The chemical problem at this site was to cover a greasy patch while also satisfying the polar groups around it. The target, a cation transporter from an unclassified Pseudoclavibacter (possibly a single domain of it), presented a hydrophobic helix face beside a strand with exposed backbone, bordered by acidic and basic side chains. The binder was a 123-residue nanobody, numbered sequentially here rather than by an antibody scheme. All structures and effects on binding below were predicted by computer, and none was measured in a laboratory.

Target sequence: MPMTSANTAPSRLRLILHVPDGLPEAAEVQRLRSAVDSLPGVSAAQVRTGHMQLDGTPVVTVDYSSVGPATPVDSLTGILAAIRSILDDRVESISVDQDPAK

Starting nanobody: QVQLQESGGGLVQAGGSLRLSCAASERTRSIWIMGWFRQAPGREREFLAQINWRDGSTYYAESVKDRTTISRDNAKNTVYLEMNNLNADDTGIYFCAASKINIPLTTPLVDYWGQGTQVTVSS

Each variant carried one edit and was compared with the parent sequence, meaning the best design up to that point.

The first edit, L109S, replaced a CDR3 leucine that rested against the target's Leu76. The prediction was a loss in affinity. Serine only grazed the target's Arg84, and the binder's Ile101 also left Leu76. Although the binder's Pro108 found new contacts, these apparently did not repay the lost hydrophobic cover on the helix.

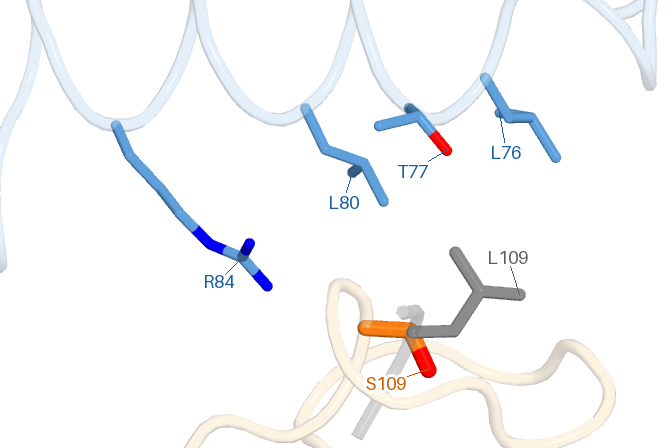
The L109S edit near target Leu76, Thr77, Leu80 and Arg84, with the old side chain gray, the new one orange and target residues blue. Here and below, any dashes link polar atoms that lie close in one sampled model; the description keeps to bonds found in a majority of the models.

S30A removed the hydroxyl from a CDR1 serine lying against the target's Glu92. In this variant, predicted recognition of the target was poorer. Alanine still touched Glu92, so the contacts did not explain the drop, though a polar group may suit this acidic neighborhood better.

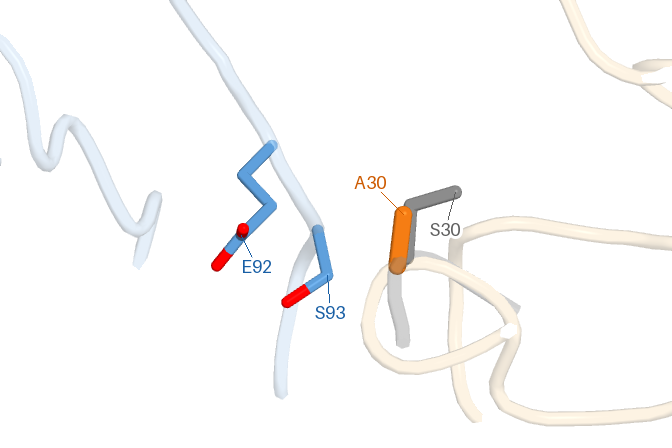
S30A beside target Glu92 and Ser93.

I103F put an aromatic ring in place of a CDR3 isoleucine that touched the target's Val73 and Leu76. With it introduced, the computed affinity rose. Phenylalanine kept those contacts and reached the target's Val96, probably filling the hydrophobic space between helix and strand more fully. The binder's Pro108 also met Thr77 of the target, while its Trp32 lost packing against the strand. The edit was carried forward.

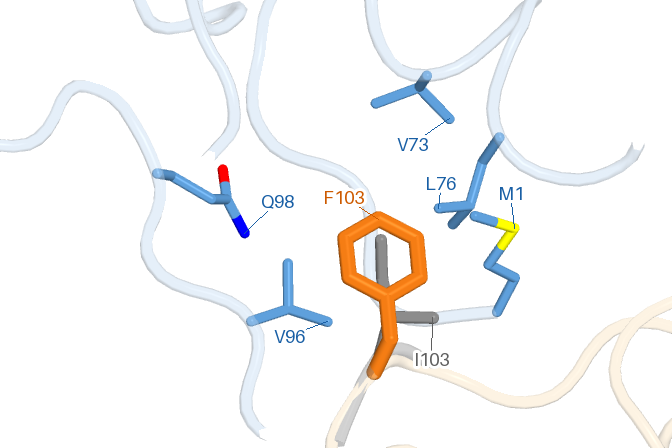
I103F among target Val73, Leu76, Val96 and Gln98.

K100M changed a CDR3 lysine that hydrogen-bonded to the backbone of the target's Val91 and paired, main chain to main chain, with its Ile94. Owing to this edit, the modelled complex weakened. The pairing survived but the Val91 bond did not, presumably because methionine has similar length but no side-chain donor to offer a carbonyl.

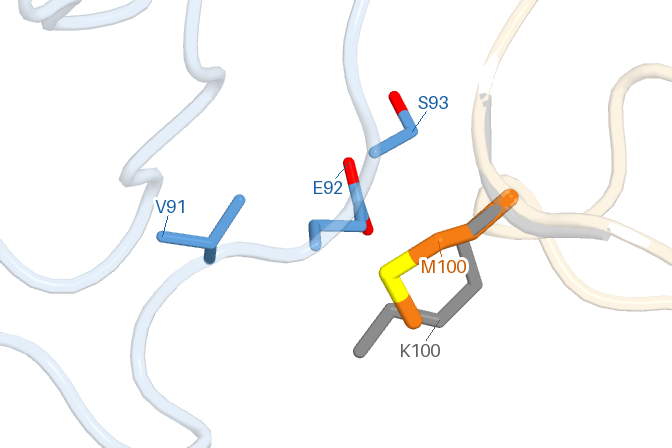
K100M next to target Val91, Glu92 and Ser93.

N102Y enlarged a CDR3 asparagine whose main chain also hydrogen-bonded to the target's Ile94. Predicted binding worsened greatly. No reliable bound arrangement emerged, leaving no contacts to interpret, but a bulky ring may be hard to accommodate where the two backbones run so close.

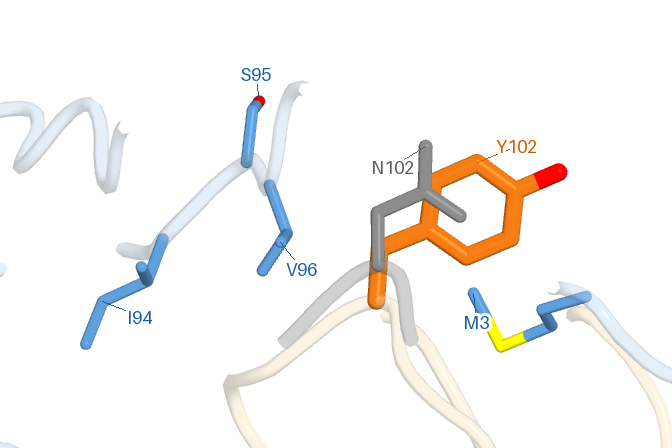
N102Y near target Met3, Ile94, Ser95 and Val96.

Y59V shortened a CDR2 tyrosine that lay against the target's Met1 and Pro2 and hydrogen-bonded to the Met1 backbone. The model suggested no real difference in affinity. Valine made no consistent contact with the target, implying that this hold on a probably flexible terminus contributed little. The parent sequence kept its tyrosine.

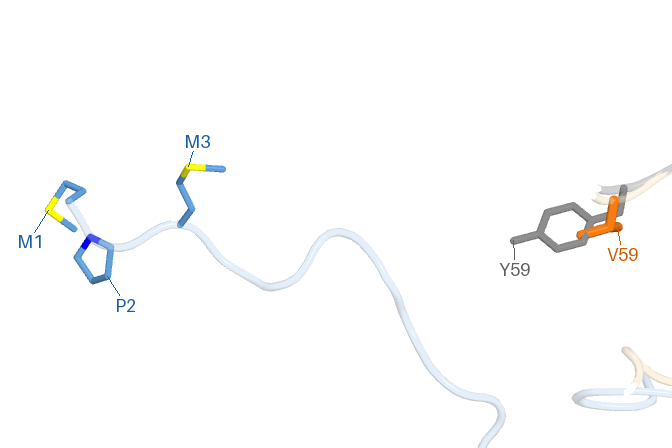
Y59V by target Met1, Pro2 and Met3.

S30R placed a long, positively charged side chain where the binder's serine touched the target's Glu92. Recognition of the target was predicted to be better. Arginine stayed against Glu92 and added hydrogen bonds to the backbone of the target's Asp89 and Val91. Its reach and its guanidinium donors likely suited the carbonyls of this acidic loop, and it joined the parent sequence.

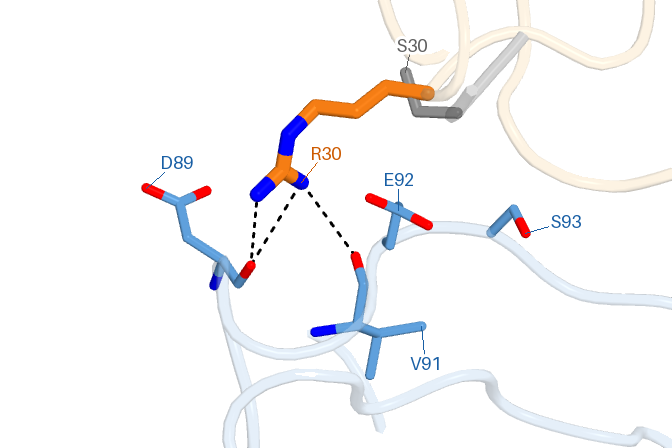
S30R alongside target Asp89, Val91, Glu92 and Ser93.

K100R kept the charge of the binder's lysine, which bonded to the target backbone at Val91 and Ile94, but changed its head group. With arginine in place, predicted affinity rose. Both bonds remained, and the side chain also bonded to the backbone of the target's Asp88 and lay against Glu92. The binder's Pro108 and Leu109 gained backbone hydrogen bonds to the target's Arg84. These gains seemingly outweighed the closeness of the two positive arginines and the contacts lost by the binder's Trp32 and Ile101. This edit was also kept.

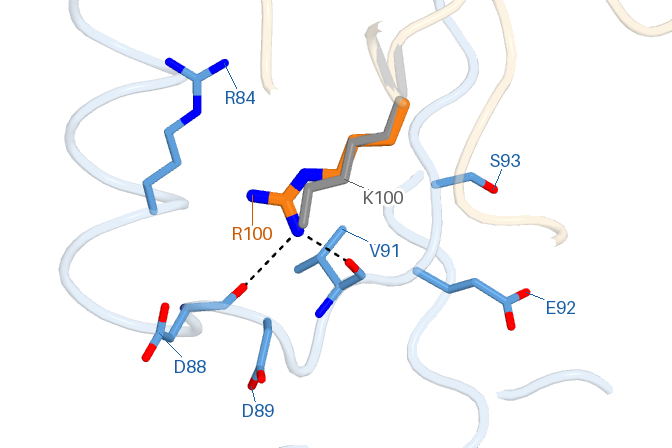
K100R with target Arg84, Asp88, Val91 and Glu92.

V110E gave a negative charge to a CDR3 valine that only brushed the target's Arg84. The modelled complex weakened sharply. Glutamate did form a salt bridge with Arg84, but the binder's Arg30 lost its bonds to the target's Asp89 and Val91, and Arg100 lost its bond to Asp88. The new ion pair may have shifted the binder away from the more valuable loop contacts.

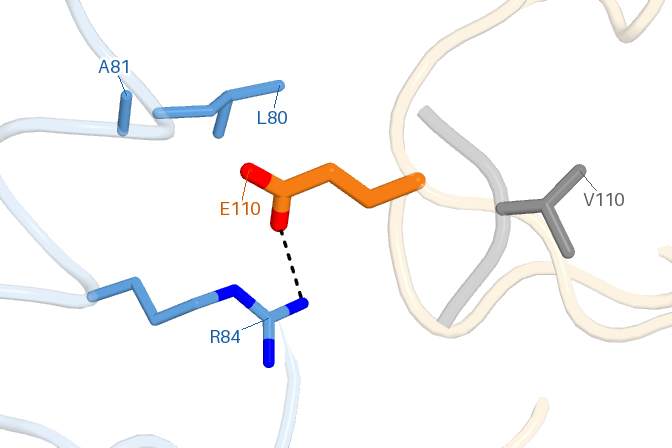
V110E facing target Leu80, Ala81 and Arg84.

I101W enlarged a CDR3 isoleucine nestled among the target's Leu80, Ile94 and Val96. Binding was computed to be far worse, and the model could not place the binder with confidence. A plausible reading was that the pocket between helix and strand fitted isoleucine but had no room for an indole.

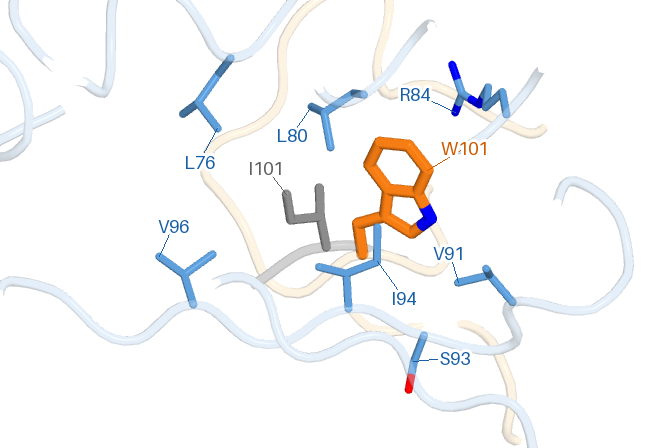
I101W amid target Leu76, Leu80, Ile94 and Val96.

F103Y added a hydroxyl to the binder's phenylalanine, which by then touched the target's Met3, Thr4, Val73, Leu76 and Val96. Predicted affinity was about the same. Tyrosine retained all of these contacts except Thr4, suggesting that the ring did the work and the hydroxyl was merely tolerated. Phenylalanine stayed.

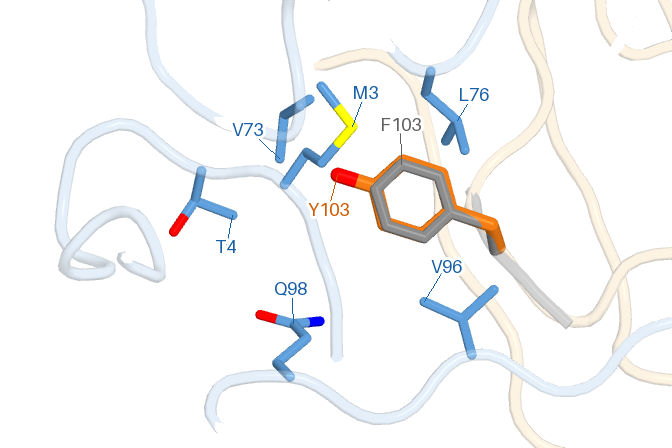
F103Y near target Met3, Thr4, Val73, Leu76 and Val96.

F103I exchanged that same ring, spread across the target's helix, strand and N-terminus, for the original isoleucine. In this variant, modelled recognition was poorer. Isoleucine still reached the target's Met3, Leu76 and Val96 but missed Thr4 and Val73, and fresh strand contacts by the binder's Asn102 did not compensate. The broader surface of an aromatic ring probably covered this patch better.

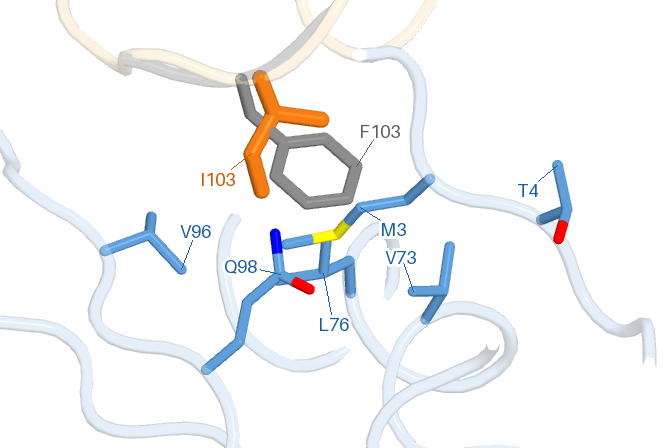
F103I near target Met3, Thr4, Val73, Leu76 and Val96.

R100A truncated the binder's arginine that bonded to the backbone of the target's Asp88 and Val91 and lay against Glu92. With alanine introduced, computed affinity fell. Only the main-chain pairing with the target's Ile94 remained at this position, and the binder's Pro108 and Leu109 lost their bonds to Arg84. The arginine thus appeared both to grip the loop and to steady the rest of CDR3.

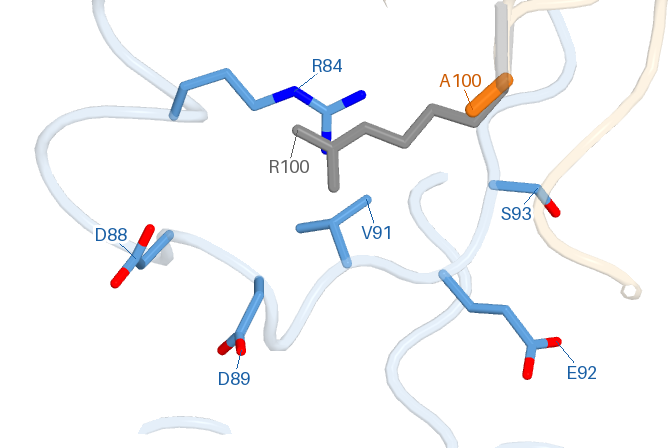
R100A with target Arg84, Asp88, Val91 and Glu92.

R100Y substituted a phenol for the same arginine, the partner of the target's Asp88, Val91 and Glu92. The complex was predicted to weaken substantially. Tyrosine paired with and leaned on the target's Ile94 but made no bonds to the loop, and the binder's Arg30 and Pro108 lost hydrogen bonds too. A rigid ring apparently could not bring its hydroxyl to the carbonyls that arginine reached.

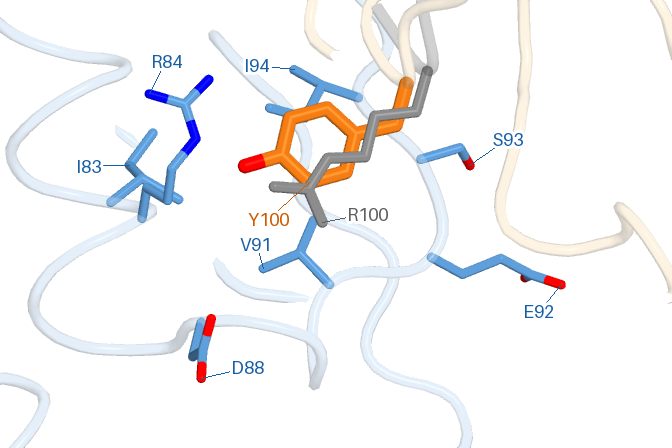
R100Y with target Arg84, Asp88, Val91, Glu92 and Ile94.

R100F set a wholly nonpolar ring in place of that arginine and its bonds to the target's Asp88 and Val91. Modelled binding worsened severely. Phenylalanine kept only the main-chain bond to Ile94, while the binder's Arg29, Arg30 and Pro108 each gave up a contact, despite new bonds in CDR1. Both rings lost more ground than alanine, suggesting that aromatic bulk disturbed this polar spot beyond simply removing donors.

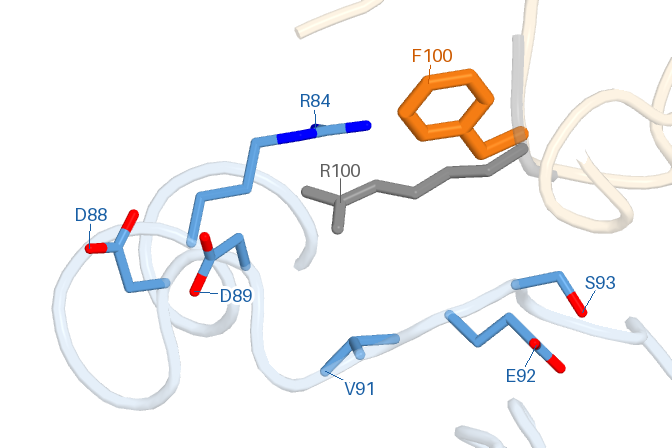
R100F with target Arg84, Asp88, Val91 and Glu92.

N102L swapped the binder's asparagine, paired through its main chain with the target's Ile94, for a hydrophobic residue of similar size. The prediction was a large loss in affinity. The pairing persisted and the binder's Ile101 regained the target's Leu76, so the contacts offered no explanation. Taken with the tyrosine result, it hinted that the position needed a small polar side chain.

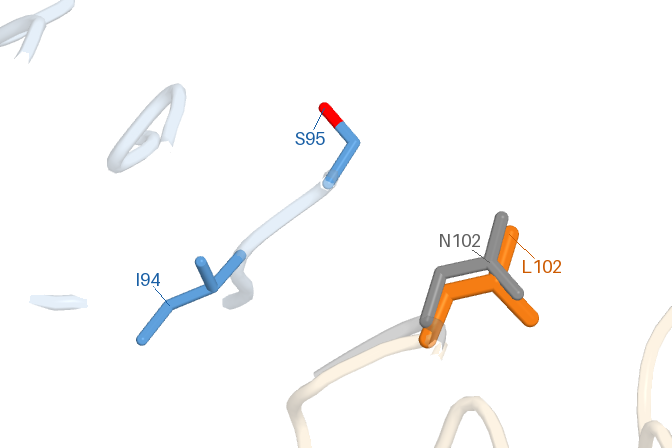
N102L beside target Ile94 and Ser95.

The best design overall combined I103F, S30R and K100R. It was predicted to bind far better than the starting nanobody, with a confidently modelled interface.

Final nanobody: QVQLQESGGGLVQAGGSLRLSCAASERTRRIWIMGWFRQAPGREREFLAQINWRDGSTYYAESVKDRTTISRDNAKNTVYLEMNNLNADDTGIYFCAASRINFPLTTPLVDYWGQGTQVTVSS

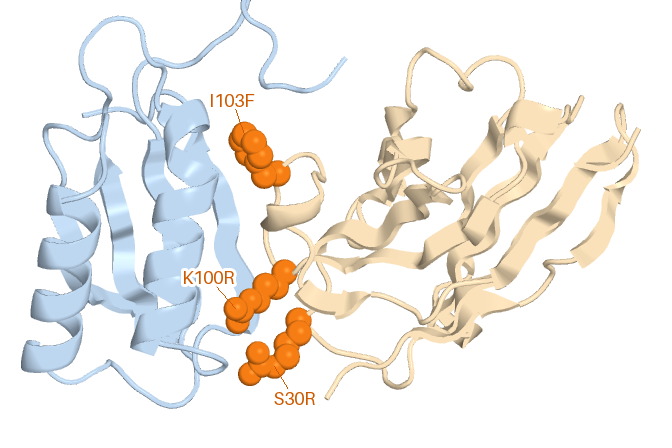
The whole final complex, with the target pale blue, the binder pale orange and the side chains that differ from the start as orange spheres.

Overall, the predictions favored a CDR3 that paired with the target's Ile94 through the main chain at binder positions 100 and 102, with asparagine retained at 102. They favored hydrophobic cover of the target's helix and strand from Ile101, Leu109 and an aromatic ring at 103. At binder positions 30 and 100, arginine did best, donating hydrogen bonds to the target backbone at Asp88, Asp89 and Val91. Salt bridges from the binder's Arg29 to Glu92 and Asp111 to Arg84 were present but untested, and the contacts of Tyr59 seemed dispensable. The predictions disfavored tryptophan at 101, leucine or tyrosine at 102, uncharged and especially aromatic residues at 100, alanine at 30, serine at 109, and glutamate at 110, where a salt bridge came at the expense of the loop hydrogen bonds.